Student: The target is a bacterial ASCH domain-containing protein, with this sequence: MIALSIRQPWAWLILNAGKDIENRDWKTPYRGPCLIHASKSATKQDYQDAIDFINCRLDHPIIEVPPIDQFDRGGIVGMVDIVGCTDTSDSPWFVGDYGFVLRNPKPLPFTPYKGRLGFFNVPEIKP

The starting nanobody, numbered sequentially along its chain, is: QVQLQESGGGLVQAGGSLRLSCAASGRTFRIYNMGWFRQAPGKEREFVAAINRRDGSTNYADSVKGRFTISRDNAKNTVYLQMNSLKPEDTAVYYCAAPYQRSSSDVKFYWGQGTQVTVSS

The predicted pose of the binder on its target:
């Protein structure tokens, strides 16, 4: 199955907090199921930038993001459907040049797996 | 590709007011939110206030609610921070910021150079 690497807490936000856009500086024609791979690397700055973004972005209820040391990293954490790729969106999550439009977020049991840049194949996990 | 320029800082007595401005230039068409952060010496930078330039919604840190008001002028790509009832603990460098994300890994922020606010007792 096709997978995409996403850093924490952004992967958690997709699966748990209604983040429906994955921002990229590249576009894709791909549509269909996509595994969410949580990147191995994480920094305190990555976490703080996400908190600052949530505070800076939203007039919605406060999203309670888990502490940085409580995220699964370096493996598969869930899946979504990629249903679009857009260069404009009303989503509060859209800030990039392109946004992959996400639907049907589904948490999965954590499966350690080495990530790669861009889309990559995880043949061990089948649709 | 976005530049932010703060102005309006200065020295003010406790209980006083200041109005900060942040003008954005460059590729601003994808920057819907702008906000203010502050950093006192020896402390981490903290969130102060933000406004969504598209729908006008706002968010404030608890420490400034009721005293600070953020507003916008979209024709000028400018946001304002009206700071009233200033306290010595509001002393900090105030930074204008605008978030963006270009990859899966991070939000990045465009930052201004900062403007000093000093509140004397």
């Amino acid at each position: 199955m096709i997978a995409l690497s996403i850093r924490q807490p952004w992967a958690w936000l997709i699966l748990n907090a209604g983040k429906d856009i994955e921002n990229r500086d590249w576009k894709t024609p791909y549509r269909g199921p996509c595994l969410i791979h949580a990147s191995k690397s994480a920094t305190k700055q990555d976490y703080q930038d996400a908190i600052d973004f949530i505070n800076c972005r939203l007039d919605h209820p406060i999203i309670e993001v888990p502490p940085i040391d409580q995220f699964d990293r370096g493996g598969i954490v869930g899946m979504v459907d990629i249903v679009g790729c857009t260069d404009t969106s009303d989503s509060p999550w859209f800030v990039g040049d392109y946004g992959f439009v996400l639907r049907n977020p589904k948490p999965l049991p954590f499966t350690p797996y080495k990530g790669r840049l861009g889309f990559f194949n995880v043949p061990e996990i089948k649709p | 590709q976005v530049q932010l320029q703060e102005s309006g800082g200065g020295l003010v007595q406790a209980g006083g007011s200041l109005r900060l401005s942040c003008a954005a230039s460059g590729r601003t068409f994808r920057i819907y939110n702008m906000g203010w952060f502050r950093q006192a010496p020896g402390k981490e930078r903290e969130f102060v206030a933000a406004i969504n330039r598209r729908d006008g919604s706002t968010n404030y840190a608890d420490s400034v609610k009721g005293r600070f008001t953020i507003s916008r002028d979209n024709a000028k790509n400018t946001v304002y921070l009206q700071m009233n009832s200033l306290k010595p603990e509001d002393t900090a460098v105030y930074y204008c910021a605008a978030p963006y994300q270009r990859s899966s890994s991070d939000v990045k922020f465009y930052w201004g150079q900062g403007t000093q606010v000093t509140v004397s007792s």

Tutor: All structures and binding outcomes here come from computation rather than measurement.

Student: What happens in the first round, with D106P and V107F?

Tutor: The pair is predicted to weaken binding greatly. In the binder's CDR3, Asp106 forms a salt bridge with target Arg7, and Val107 rests against target Trp10 and Phe53. The variant has no reliable pose. Proline may distort the loop or phenylalanine may crowd the site, but their effects can't be separated.

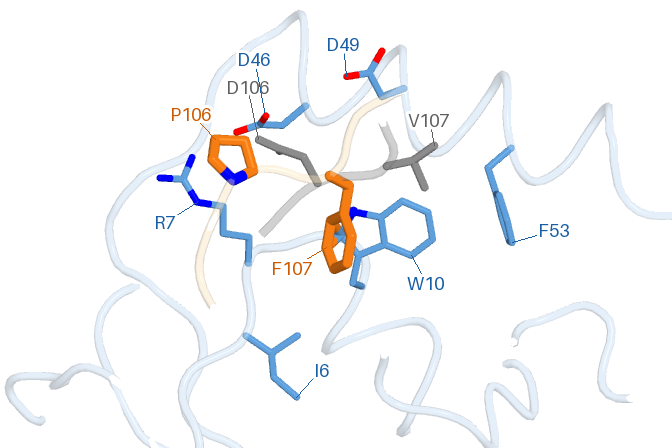
D106P and V107F near target Arg7, Trp10 and Phe53, with old side chains gray, new ones orange and target residues blue. Here and below, any dashes link polar atoms that lie close in one sampled model; the discussion ignores those that don't recur across predictions.

Student: What about G35R, in CDR1?

Tutor: It comes out behind in the prediction. Arginine presses against target Cys56, which glycine only grazes, but binder Arg30 and Asn33 lose their packing on target Asp97 and Arg57. The added bulk may displace its neighbours.

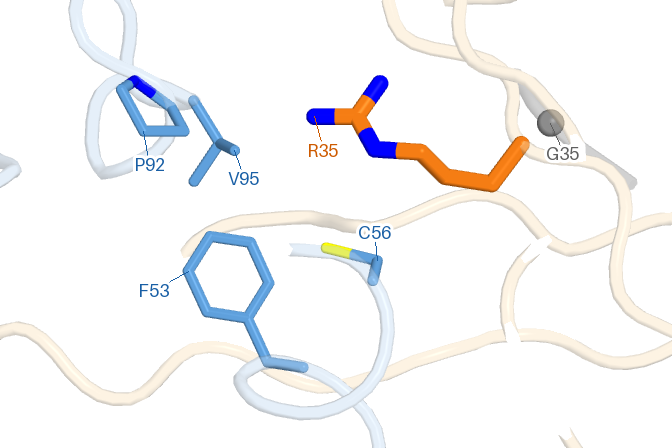
G35R near target Phe53 and Cys56, with the old binder overlaid on the new pose.

Student: And V107I with F109G?

Tutor: These are predicted to be very damaging, and no dependable pose emerges. Binder Phe109 lies across Asp49, Asp52 and Phe53 on a target helix. Glycine strips that cover away, a plausible cause, though the larger isoleucine beside target Trp10 could contribute.

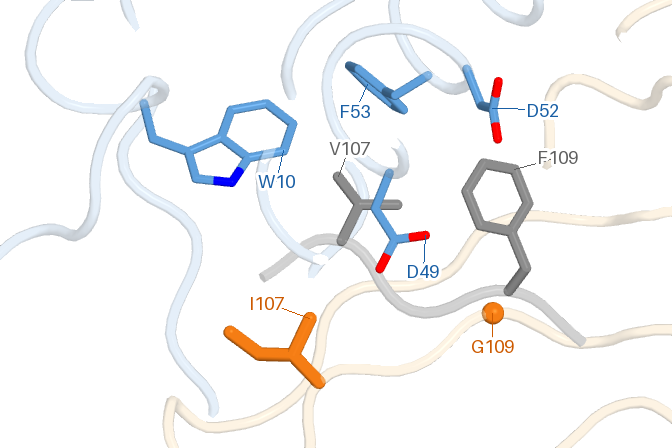
V107I and F109G near target Trp10, Asp49, Asp52 and Phe53, with the variant overlaid on the earlier pose.

Student: How does N33G fare?

Tutor: It is predicted to be tolerated, with no gain, so the starting design remains the parent. Asparagine's packing against target Arg57 dwindles to a faint touch, and binder Phe47 loses contact with target Cys56. Neither contact seems essential.

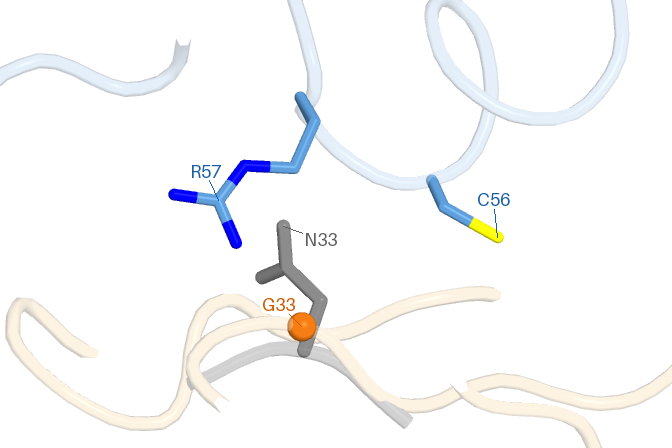
N33G beside target Cys56 and Arg57.

Student: What does K108S do?

Tutor: It is predicted to strengthen binding and becomes the parent. This CDR3 lysine has no stable contact with the target, whereas serine hydrogen-bonds to target Asp49. A short side chain may fit better here than a long, flexible one.

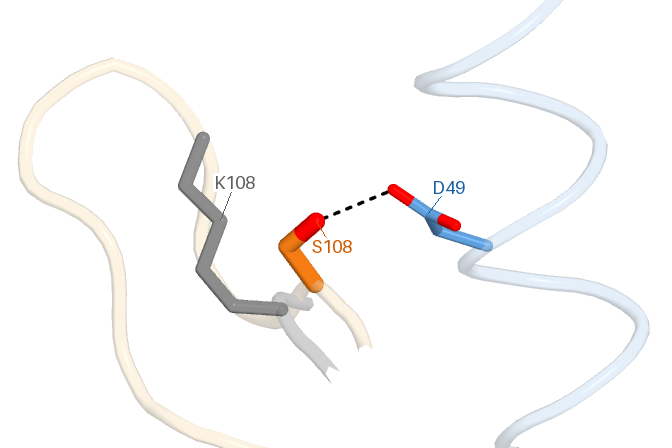
K108S beside target Asp49.

Student: Next, A50M and P99V?

Tutor: Together they fall far behind in the prediction, with no trustworthy pose. Ala50 in CDR2 sits against target Cys56, and Pro99 in CDR3 against target Phe53. Methionine may be too large, or the loop may need proline's rigidity.

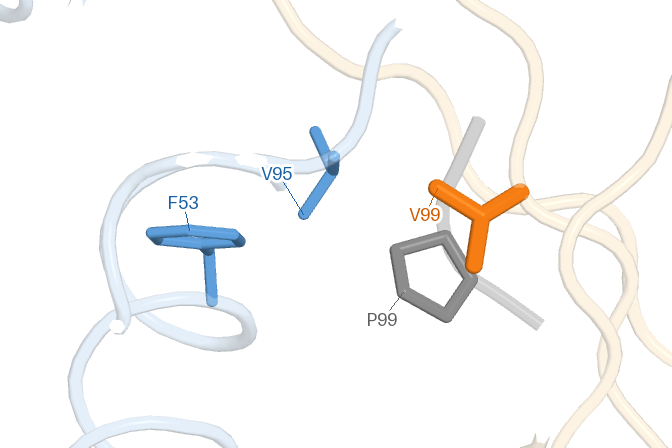
P99V near target Phe53 and Val95.

Student: What about N59Y, R102K, S104Y and F109L together?

Tutor: The set is predicted to weaken binding. Binder Tyr59 packs against target Leu58 and Asp59, and Tyr104 against target Leu117, but they give up hydrogen bonds to target Leu58 and Arg7, respectively. Lys102 keeps arginine's salt bridge to target Asp46 and adds one to Asp49, while Leu109 loses the ring's contact with that same Asp49. The losses may outweigh the gains, but no edit is isolated.

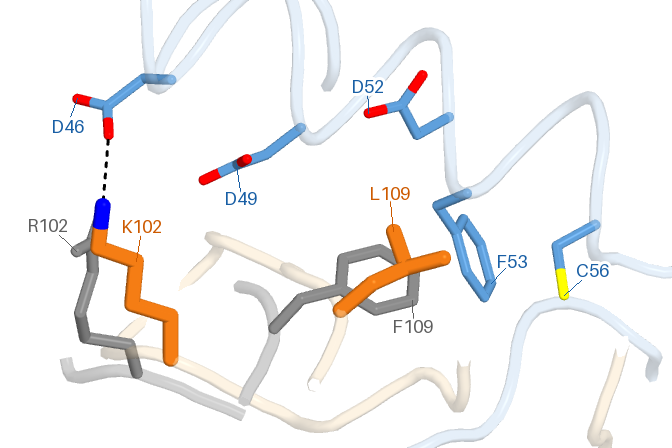
F109L and R102K near target Asp46, Asp49, Asp52 and Phe53.

Student: And Y32I, N33V, R54H and S104N?

Tutor: This combination is predicted to be advantageous, and all four edits carry forward. In CDR1, Ile32 brushes the target as lightly as tyrosine does, and Val33 keeps the packing on target Arg57. His54 in CDR2 loses arginine's faint contacts. Asn104 trades a backbone hydrogen bond with target Arg7 for packing on Arg24.

Elsewhere, binder Gln101 gains a hydrogen bond to the backbone of target Asp97, and Phe109 reaches target Cys56. The loops may settle better overall, though no single edit can take the credit.

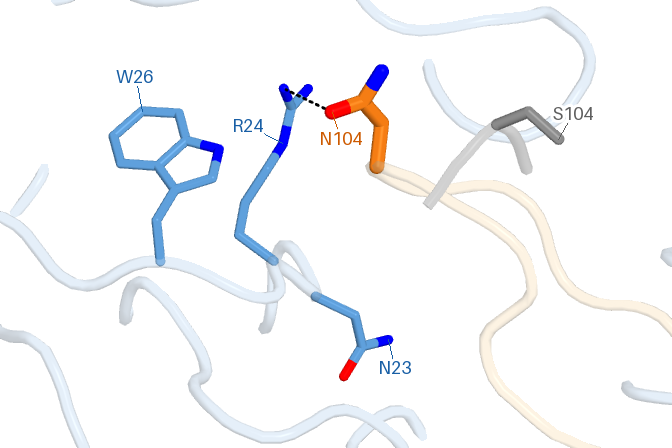
S104N near target Asn23, Arg24 and Trp26, with the old binder overlaid on the new pose.

Student: What does D106M do?

Tutor: Predicted binding is about unchanged, and the parent stays. Methionine loses the salt bridge to target Arg7 but packs against Arg7, Trp10 and Asp46. It also removes a negative charge near target Asp46, so gains and losses may cancel.

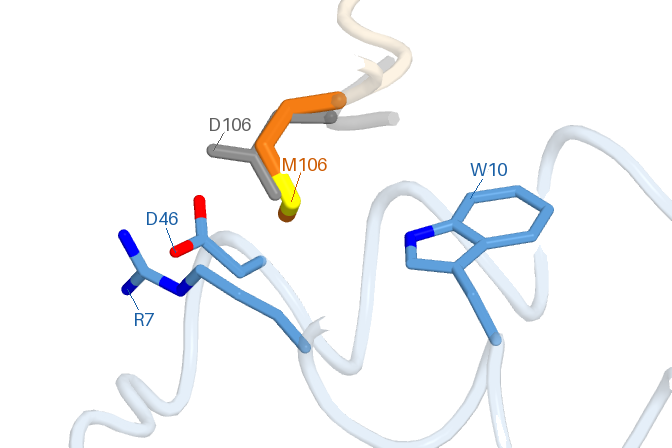
D106M among target Arg7, Trp10 and Asp46.

Student: How about P99S with Q101K?

Tutor: The prediction puts them far behind. Binder Ser99 loses proline's contact with target Phe53. Lys101 gives up glutamine's packing on target Asn23 and Arg24 and forms a salt bridge with target Asp97, while binder Arg30 loses its own bridge to that residue. The new charge pair may merely replace an old one as useful packing disappears.

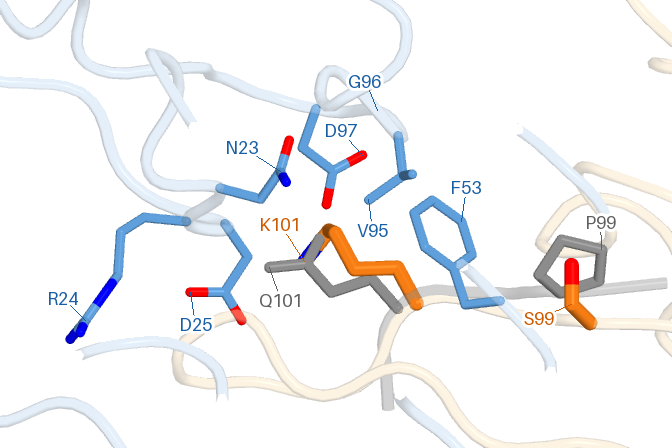
Q101K and P99S near target Asn23, Arg24, Phe53 and Asp97.

Student: And S108N alone?

Tutor: It is predicted to be damaging. In this parent, serine only skims target Asp49, as does asparagine, so the local contacts don't explain the result. Binder Gln101 does lose its hydrogen bond to target Asp97, which may reflect a shift in the loop.

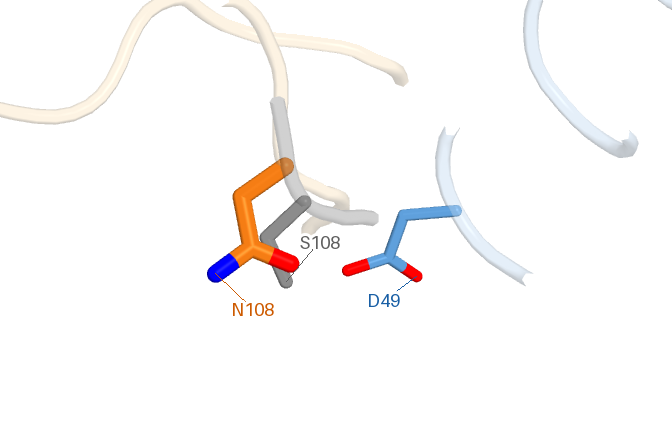
S108N beside target Asp49.

Student: What if S108N comes with N52H, V107A and F109L?

Tutor: That is predicted to weaken binding sharply. Binder Asn108 now hydrogen-bonds to target Asp49, and His52 grazes target Arg57. Ala107 still meets target Trp10 and Phe53, but with a smaller side chain, and Leu109 loses target Asp49. Binder Asn59 also loses its hydrogen bond to target Cys56. Thinner hydrophobic packing may matter more than the polar contacts gained.

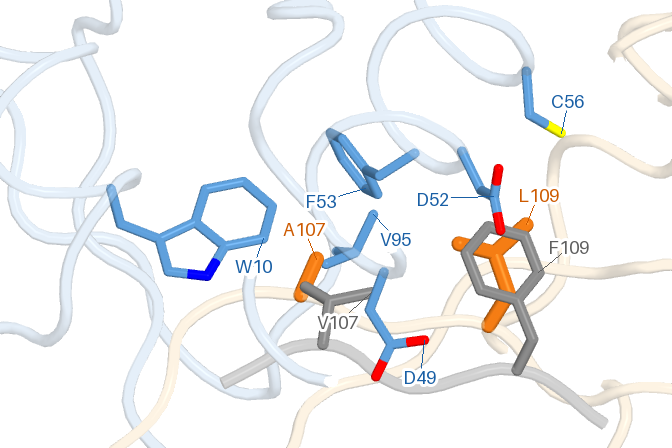
F109L and V107A near target Trp10, Asp49, Asp52 and Phe53.

Student: What happens with N52D and Q101L?

Tutor: They come out ahead in the prediction and give the new parent. In CDR2, Asn52 has no lasting contact, but aspartate forms a salt bridge with target Arg57. Binder Leu101 keeps the packing on target Asn23, Arg24 and Gly96 while dropping the hydrogen bond to Asp97. The charge pair, the more hydrophobic side chain, or both could be responsible.

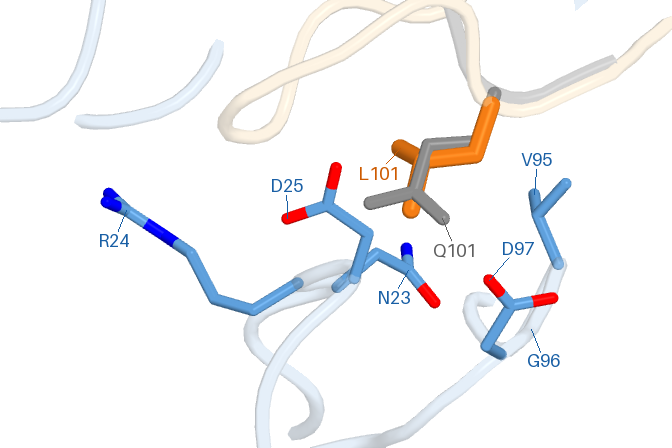
Q101L near target Asn23, Arg24, Gly96 and Asp97.

Student: And R30K, N59D, P99L and F109G?

Tutor: They are predicted to be severely damaging, and the pose becomes uncertain. In the parent, Arg30 pairs with target Asp97, Asn59 hydrogen-bonds to the backbone of target Cys56, and Pro99 and Phe109 both contact target Phe53. Disturbing that packing could be costly, as could placing an aspartate beside the target's own Asp59.

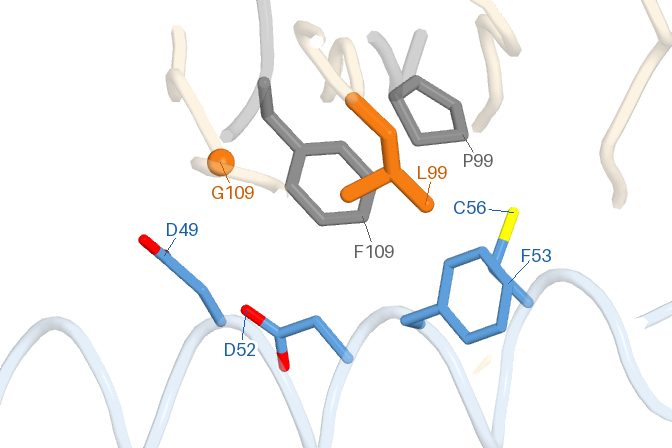
F109G and P99L near target Asp49, Asp52, Phe53 and Cys56.

Student: How do V33Q and F109N fare?

Tutor: Predicted binding drops steeply, again without a credible pose. Binder Val33 packs against target Arg57, and Phe109 spans the helix from target Asp49 to Cys56. A small polar asparagine probably replaces that ring poorly, although glutamine may share the blame.

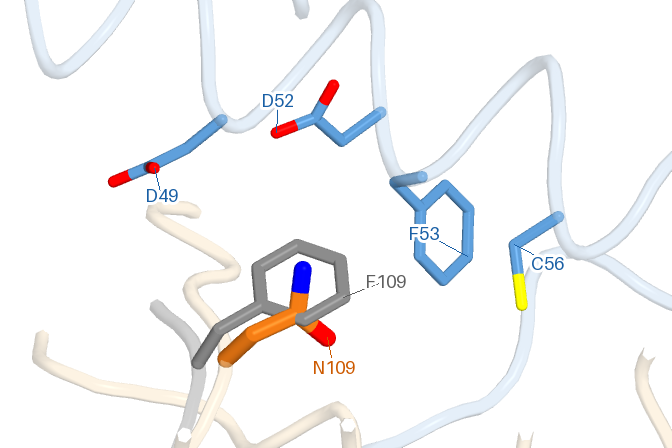
F109N near target Asp49, Asp52, Phe53 and Cys56.

Student: What about D106N?

Tutor: It comes out level in the prediction, so the parent is kept. Asparagine still packs against target Arg7 but exchanges that salt bridge for a hydrogen bond to target Asp46. As with methionine, the negative charge appears dispensable.

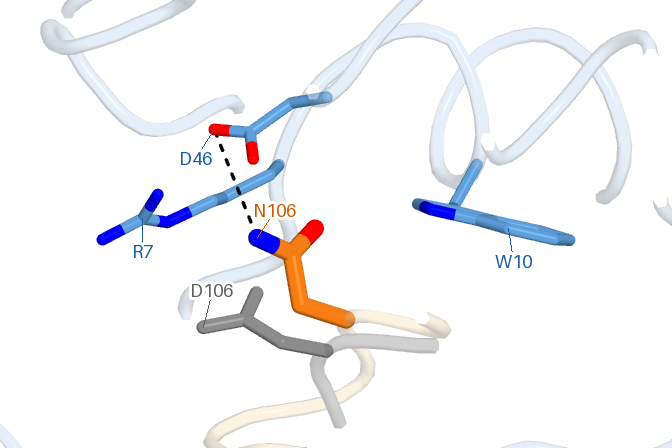
D106N among target Arg7, Trp10 and Asp46.

Student: Which design is best overall?

Tutor: The one carrying Y32I, N33V, N52D, R54H, Q101L, S104N and K108S. It comes out far ahead of the start in the prediction, with a confidently modelled interface.

Its sequence is: QVQLQESGGGLVQAGGSLRLSCAASGRTFRIIVMGWFRQAPGKEREFVAAIDRHDGSTNYADSVKGRFTISRDNAKNTVYLQMNSLKPEDTAVYYCAAPYLRSNSDVSFYWGQGTQVTVSS

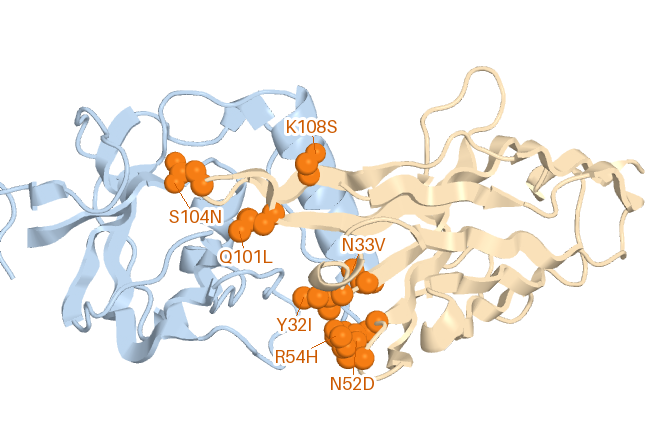
The final complex, with the target pale blue, the binder pale orange and side chains that differ from the start as orange spheres.

Student: So what does this target want from a binder?

Tutor: The predictions favor hydrophobic cover over its helices. Binder Pro99, Val107 and Phe109 gather around target Phe53, with Val107 also reaching Trp10. Binder Ala50 and the framework's Phe37 and Phe47 meet target Cys56. Every variant that changes position 99, 107 or 109 falls behind, though always alongside other edits.

Around that core, the favored design uses complementary charges: binder Arg30 with target Asp97, binder Asp52 with target Arg57, and binder Arg102 with target Asp46. Binder Leu101 packs by target Asn23 and Arg24, and Asn59 hydrogen-bonds to the target backbone. Position 106 accepts aspartate, asparagine or methionine, while 108 prefers serine to lysine or asparagine.

The predictions argue against a bulky arginine at binder position 35, against shrinking Phe109, and against giving up core packing for extra polar contacts.